# Design review: a minibinder against GADD45 gamma

Target, growth arrest and DNA damage-inducible GADD45 gamma from Malacalcyonacea (possibly one domain): MKRIEEDGGFVLRYGKRTVRKAFADVISSAKKRSELVCGVYEAAQVLRRGGAENVQFCILVKSDDPANQVFCRLIEAYCCENRIKVIKVDSGVTLTLMADETTDEVHHCVLVQKPTELLEEQTRLAQQILACYMKNRETRSVLKIS

Starting minibinder, 81 residues: MKKKKKEEEKKKEKKLEEEIEKFIEQFLEIGSSGGGSSEFRKEVVKEIEETMEEIKKTPEEAKKYFEELIILLEIFLAIRR

Predicted structure:
């Protein structure tokens, strides 16, 4: 964990392994509470119905496939307009195993909804680590989770 | 099933392509009246059009892509209300 000065204060900046572990912990916790929305279509439906207020952050998979690039740009644009933070990850297969291991299809988008109950301290720390990552990352950063 | 399925898929693909063109016009029209997102929408439409031309070379992939794209465009058109 490193301290980085920014705009008159210090902002904690975590190493990539720490962020990756925090990501896995948050996903695992949200999965147990059925607070994940998996799939591009499913995510879009939730966002359209006004569910943006209930979304903690959105996960998008960076893909070399042009069709998925378009889908990700549309969802990212919606998230930007609704102040939903986005994390981009490098592997849809790994994301799908973390979020929905029972499906045969690879997900390119997962929404993490806001928790409805008090979380364990370790999970709250993981969420803070991810929030710091999302605030400090560059626009084109991709979190390596594979 | 072979001949009938092929004819049915060809008709569905053509209708999907026409529907996408209709949604693209609406998608750009909303952006024009909305201001700041107009450039983004033009970029996305350019990517959609380029991808459609390439994916037509692989009809099985084209159908899936068009179906998913239509759903996403419908959802984002409703967002601009």
């Amino acid at each position: 964990m490193k301290r980085i000065e920014e705009d008159g204060g210090f902002v904690l900046r975590y190493g990539k392994r720490t962020v990756r572990k925090a990501f896995a912990d948050v996903i695992s916790s949200a999965k147990k509470r059925s607070e994940l929305v998996c799939g591009v279509y499913e995510a879009a439906q939730v966002l359209r119905r006004g569910g943006a207020e209930n979304v903690q952050f959105c996960i998008l998979v960076k893909s070399d496939d042009p069709a998925n690039q378009v889908f990700c740009r549309l969802i990212e644009a919606y998230c930007c307009e609704n102040r939903i933070k986005v994390i981009k990850v490098d592997s849809g297969v790994t994301l799908t195993l973390m979020a929905d291991e029972t499906t045969d299809e690879v997900h390119h988008c997962v929404l993490v909804q806001k928790p409805t109950e008090l979380l364990e301290e370790q999970t709250r720390l993981a969420q803070q680590i991810l929030a710091c990552y999302m605030k400090n990352r560059e626009t084109r950063s991709v979190l390596k989770i594979s | 099933m072979k001949k009938k399925k092929k004819e049915e898929e060809k008709k569905k693909e053509k209708k999907l392509e026409e529907e996408i063109e209709k949604f693209i016009e609406q998608f750009l029209e909303i952006g024009s009246s909305g201001g700041g997102s107009s450039e983004f929408r033009k970029e996305v439409v350019k990517e959609i059009e380029e991808t459609m031309e390439e994916i037509k070379k692989t009809p099985e992939e084209a159908k899936k892509y068009f179906e998913e794209l239509i759903i996403l465009l419908e959802i984002f058109l409703a967002i601009r209300r």

The site was largely helical, with a hydrophobic center at target V70, F71, L74, I75 and Y78, flanked by the target's charged R48, R73 and E81. Binder helix 2 lay along target P66 to A77, while helix 3 covered the center and reached target V40 to R48.

All structures and outcomes here came from computational prediction, and none was measured in an assay. Each mutant was built on the best design so far, called the reference, and compared with it. Residues belong to the binder unless marked as the target's.

## 1. E47→F + Y65→F + I79→N

E47 formed a salt bridge with target R73, while Y65 and I79 touched target A67 and Y78, respectively. The predicted interface was less stable after these swaps. No reliable pose emerged, though losing the charge pair may have contributed.

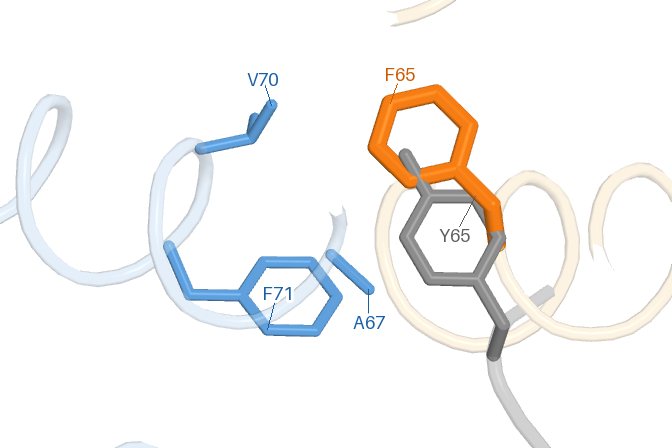
Y65→F near target A67, V70 and F71, with the old side chain gray, the new one orange and target residues blue. Each close-up shows one of several predicted models, with close polar atoms joined by dashes; the text goes by what most predictions agree on, which may be fewer bonds.

## 2. E43→T + I48→V

On helix 2, E43 paired with target R73 and I48 rested against target V70. The computed effect was strongly unfavorable for binding. The binder's placement was uncertain; removing a charge and shortening a hydrophobic contact could both have hurt.

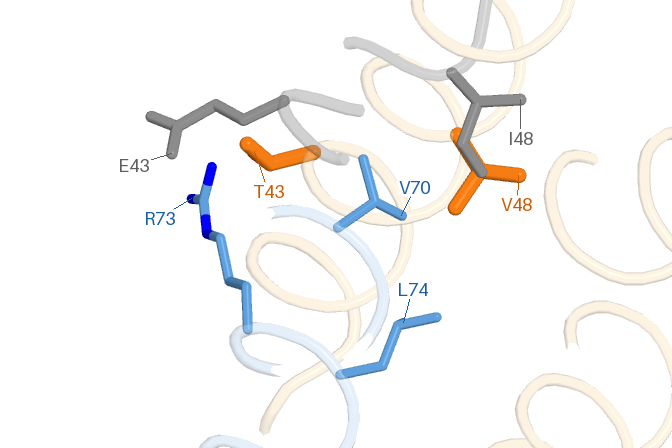
E43→T + I48→V beside target V70, R73 and L74.

## 3. E47→V + F76→W

E47 bridged to target R73, and F76 nestled among target L74, I75 and Y78. Much predicted affinity was lost. No dependable pose showed why, but valine cannot pair with arginine, and tryptophan may have crowded the center.

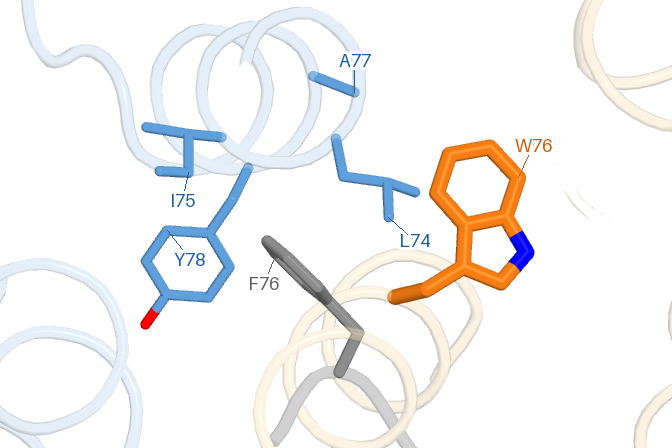
F76→W among target L74, I75, A77 and Y78.

## 4. E47→F + I75→L

E47 engaged target R73, while I75 on helix 3 met target A44 and R48. In simulations, this mutant was predicted to bind far less favorably than the reference. Its contacts were unresolved, and the lost acid was the more drastic chemical change.

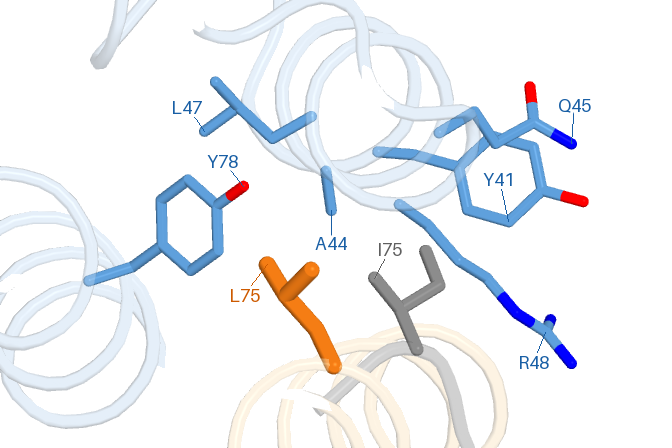
I75→L near target A44, L47, R48 and Y78.

## 5. E47→R + I71→N

E47 offset the charge of target R73, and I71 leaned on target Y41. The mutant was expected to bind far less tightly. It had no convincing pose; arginine plausibly repelled target R73, while asparagine offered the tyrosine less nonpolar surface.

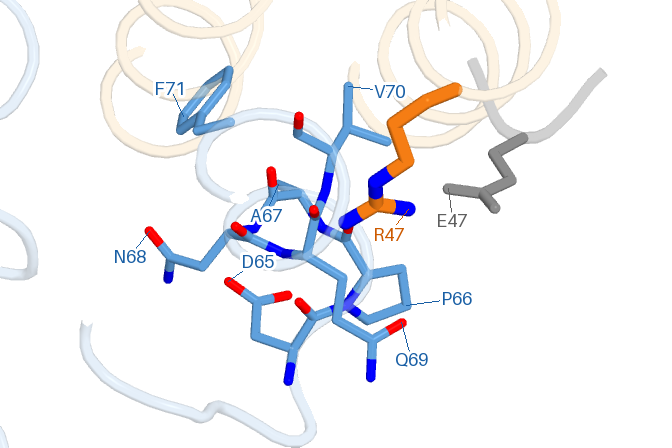
E47→R overlaid on the reference pose, with target P66, A67, V70 and F71.

## 6. F27→H + E47→Q

F27 reached from helix 1 to target L74, and E47 paired with target R73. The modelled interface became much less stable, with no settled pose. Glutamine kept glutamate's shape without its charge, suggesting that charge mattered, although the polar histidine could equally have been responsible.

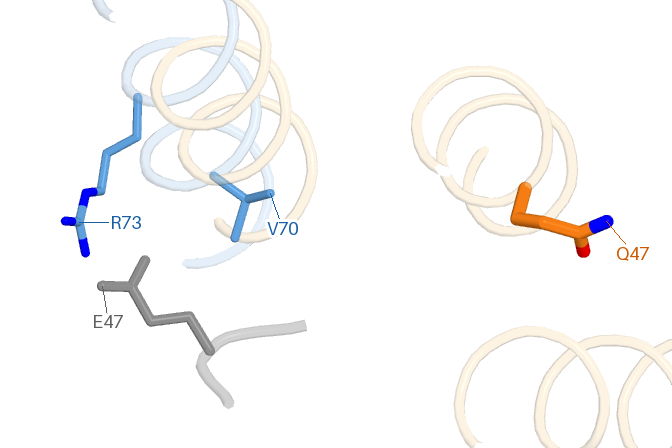
E47→Q overlaid on the reference pose, beside target V70 and R73.

## 7. I48→V + R80→K

I48 contacted target V70, and loop residue R80 formed a salt bridge with target E81. The predicted effect on binding was unfavorable. Both swaps were conservative, and no trustworthy contacts were available to explain the decline.

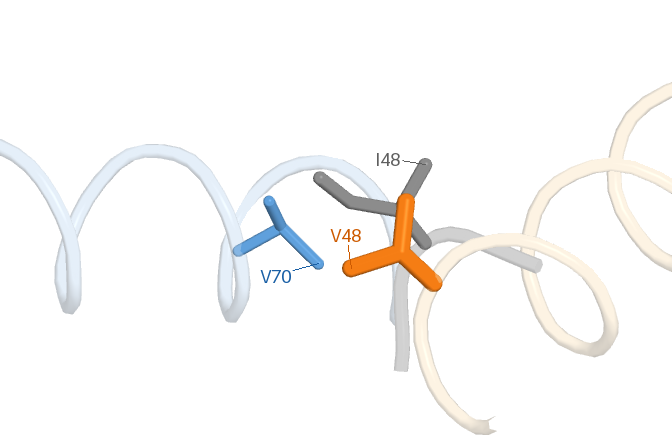
I48→V overlaid on the reference pose, next to target V70.

## 8. T51→V + E68→Q

T51 touched target P66, and E68 lay against target F71. Predicted affinity was essentially neither gained nor lost, so the reference stayed. Both contacts survived, with V51 adding target V70 and Q68 adding target Y41. Position 68 apparently did not require an acid.

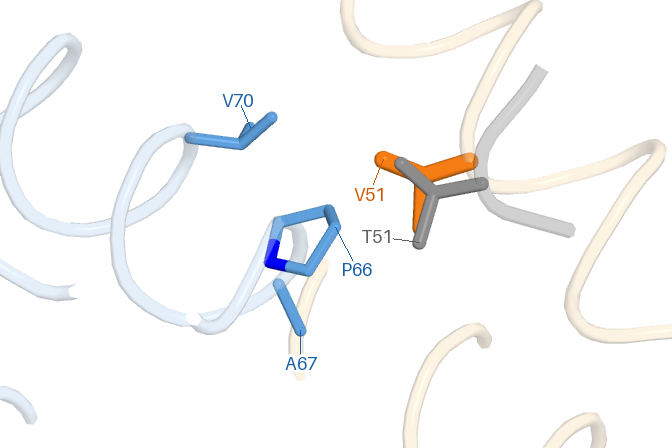
T51→V beside target P66, A67 and V70.

## 9. F40→E + I71→W

F40 covered target R73 and A77, and I71 met target Y41. In the modelled complex, the mutant bound about as favorably as the reference, and it was not kept. E40 bridged to target R73 and still touched target A77, while W71 stayed on target Y41. A charge pair may have compensated for lost aromatic packing.

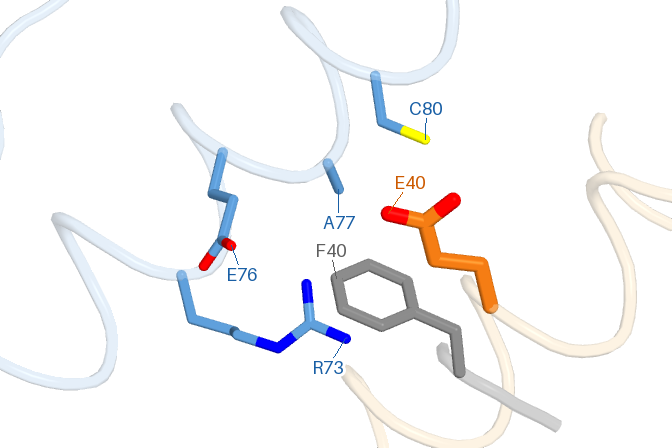
F40→E near target R73, E76, A77 and C80.

## 10. F40→D + V44→W + Y65→I

F40 lay on target R73 and A77, V44 on target R73 and L74, and Y65 on target A67. Binding was expected to be far weaker than the reference's. The pose was uncertain; tryptophan may have been too large for the valine's space.

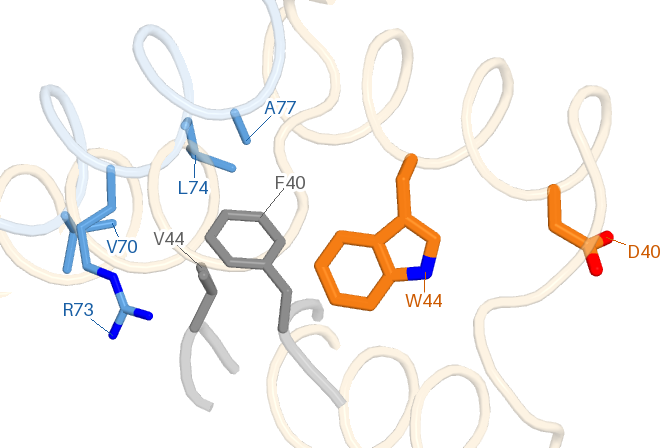
F40→D + V44→W overlaid on the reference pose, with target V70, R73, L74 and A77.

## 11. F27→Y + E68→N + L72→E

F27 touched target L74, E68 met target F71, and L72 sat against target V40 and F71. The predicted interface was much less stable. No clear pose formed, and burying a charge at position 72 seemed the likeliest cost.

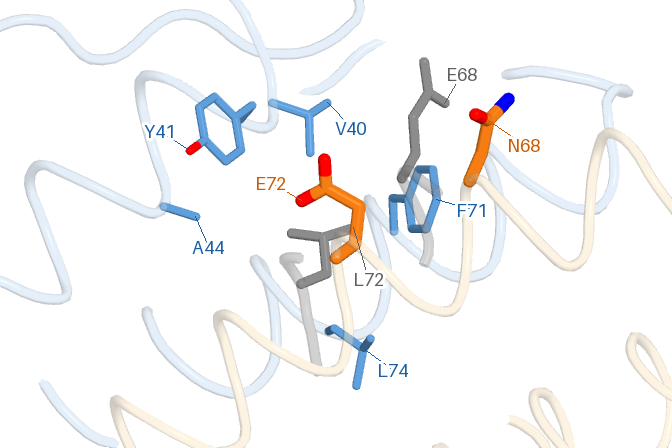
E68→N + L72→E near target V40, Y41, F71 and L74.

## 12. E67→K + I75→L + I79→N

E67 had no steady partner, I75 touched target A44 and R48, and I79 met target Y78. The computed effect was strongly favorable for binding, and this mutant became the reference.

The pose shifted. L75 reached target A44, L47, R48 and Y78, whereas K67 only grazed target Y41 and N79 brushed target Y78 and N82. The G35 backbone gained a hydrogen bond to target E81, T51 reached target A67, and I71 reached target A44.

Leucine's branching plausibly suited this pocket, but no swap was isolated. I79→N and I75→L had appeared in mutants 1 and 4, which pointed suspicion at the E47→F those two shared.

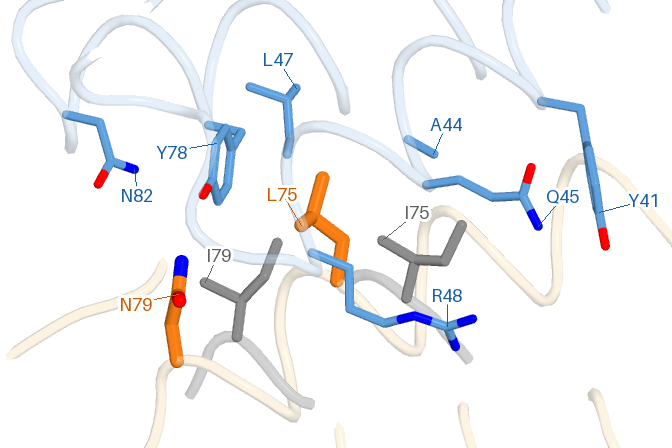
I75→L + I79→N among target A44, L47, R48, Y78 and N82.

## 13. E74→M + L75→Y

In the new reference, E74 paired with target R48, and L75 filled the pocket of target A44, L47, R48 and Y78. Predicted affinity fell sharply. With the pose unresolved, a lost salt bridge and an oversized ring were both plausible causes.

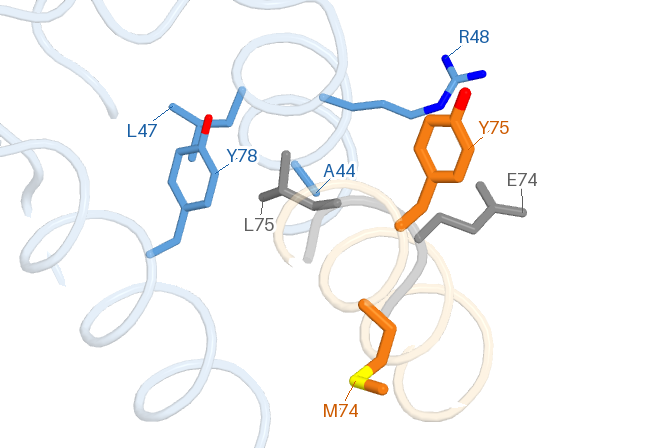
E74→M + L75→Y beside target A44, L47, R48 and Y78.

## 14. E43→Y + V44→F

E43 bridged to target R73, and V44 touched target L74. In simulations, the mutant was predicted to bind far less favorably and lacked a reliable pose. As in mutant 10, bulk at position 44 may have held helix 2 away, here with an acid also missing.

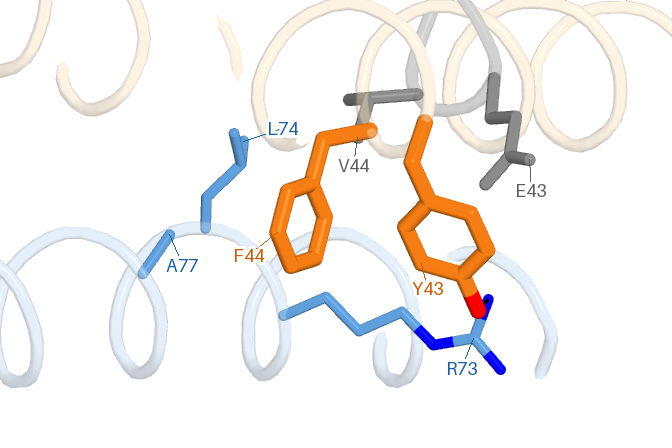
E43→Y + V44→F near target R73, L74 and A77.

## 15. I48→L + L75→E + N79→V

I48 met target V70, L75 occupied the pocket by target L47, and N79 skimmed target Y78 and N82. The mutant was expected to bind much less tightly. Its placement was unclear, but glutamate probably suited the largely nonpolar pocket poorly, despite nearby target R48.

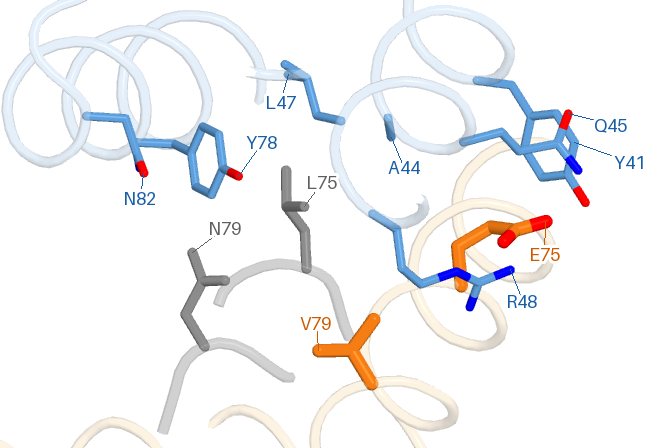
L75→E + N79→V overlaid on the reference pose, with target A44, L47, R48, Y78 and N82.

## 16. G34→A + L75→F

Loop residue G34 lightly touched target E81, and L75 sat between target A44, L47, R48 and Y78. The modelled interface was far less stable. No firm pose emerged; the ring may have overfilled the pocket, or alanine restricted the loop.

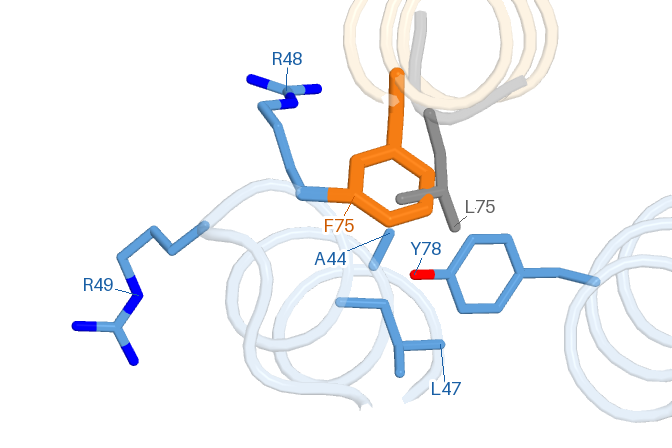
L75→F near target A44, L47, R48 and Y78.

## 17. E68→D + L75→F

E68 lay against target V40, Y41 and F71, while L75 held the pocket by target L47. The computed effect on binding was strongly unfavorable.

D68 hydrogen-bonded to target Y41 and kept target F71. F75 met target Y41, A44 and Q45, giving up target L47, R48 and Y78. F40 gained target E76 and C80, and R41 paired with target E81, but the G35, T51 and I71 contacts won in mutant 12 vanished. The ring apparently failed to fit the pocket, and new contacts elsewhere did not compensate.

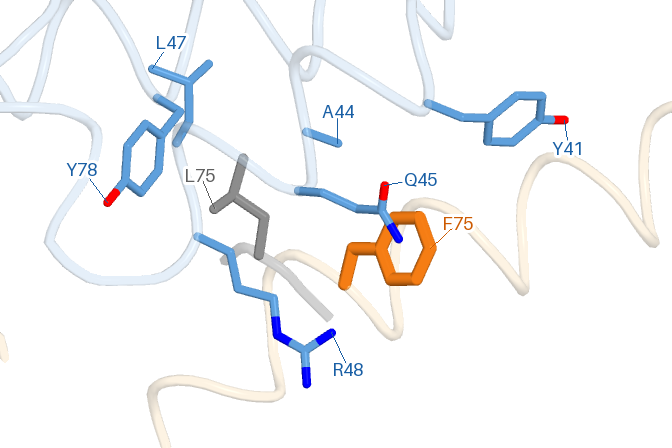
L75→F with target Y41, A44, Q45, L47, R48 and Y78.

## 18. E68→K + I71→A

E68 touched target V40, Y41 and F71, and I71 spanned target Y41, A44, Q45 and R48. Predicted affinity was gained, and both swaps were carried forward. K68 retained target V40 and F71, and A71 only target Y41. These reduced contacts did not explain the gain, though alanine may have favored the helix and lysine the local electrostatics.

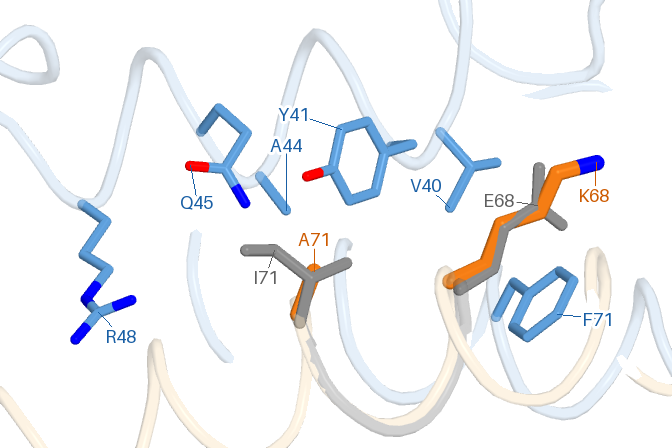
E68→K + I71→A near target V40, Y41, A44 and F71.

## 19. E43→D + T51→V

E43 paired with target R73, and T51 rested on target A67. In simulations, this mutant was predicted to bind more favorably than the reference, which it replaced. D43 kept the salt bridge, V51 touched target P66 and A67, and Y65 gained a hydrogen bond to the backbone of target A67. Valine plausibly suited that nonpolar patch, but it had also appeared in the neutral mutant 8, so neither swap could take sole credit.

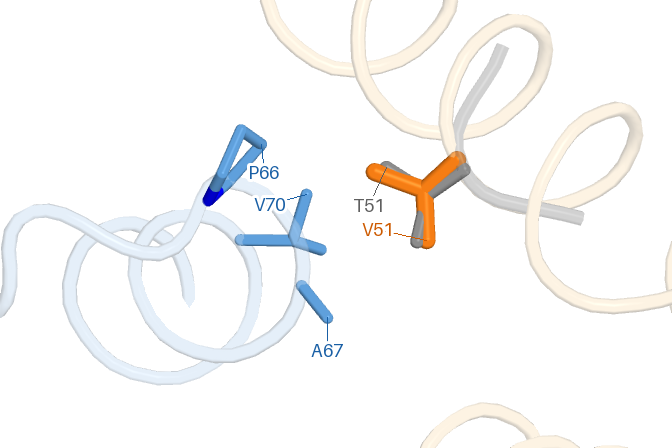
T51→V against target P66, A67 and V70.

## The best design and what the target wants

Mutant 19 was the best overall, with a confidently modelled interface and predicted binding far better than the start's. It carried E43→D + T51→V + E67→K + E68→K + I71→A + I75→L + I79→N.

Final sequence: MKKKKKEEEKKKEKKLEEEIEKFIEQFLEIGSSGGGSSEFRKDVVKEIEEVMEEIKKTPEEAKKYFKKLIALLELFLANRR

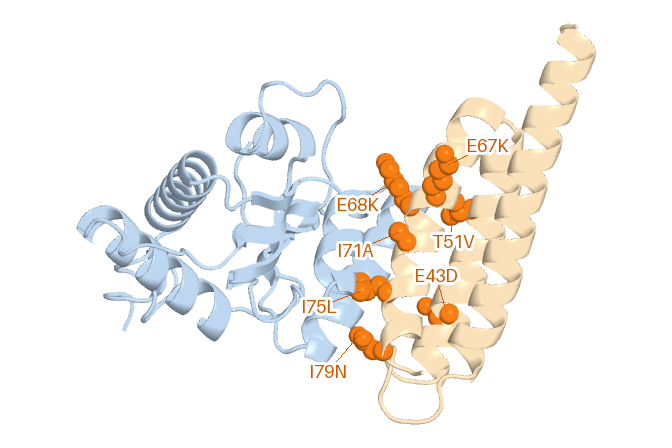
The final complex, with the target pale blue, the binder pale orange and side chains changed from the start as orange spheres.

The predictions favored a hydrophobic core on helix 3: L72 against target V40, A44, F71, L74 and I75, F76 against target L74, A77 and Y78, and L75 against target L47, R48 and Y78. F27, V44, I48 and V51 extended that surface from target L74 to P66, with Y65 beside target A67.

Around the core, they favored complementary charges: acids at 43 and 47 for target R73, E74 for target R48, and K68, which paired with target E105 in the final model. The G35 backbone held target E81. Positions 40 and 71 appeared more permissive.

The predictions disfavored mutants that removed those acids, put aromatics at 44 or 75, enlarged F76, replaced I48, or placed glutamate at 72 or 75. Because every mutant combined swaps, these preferences remain inferences, best supported where they recurred: keep E47, and keep position 75 aliphatic.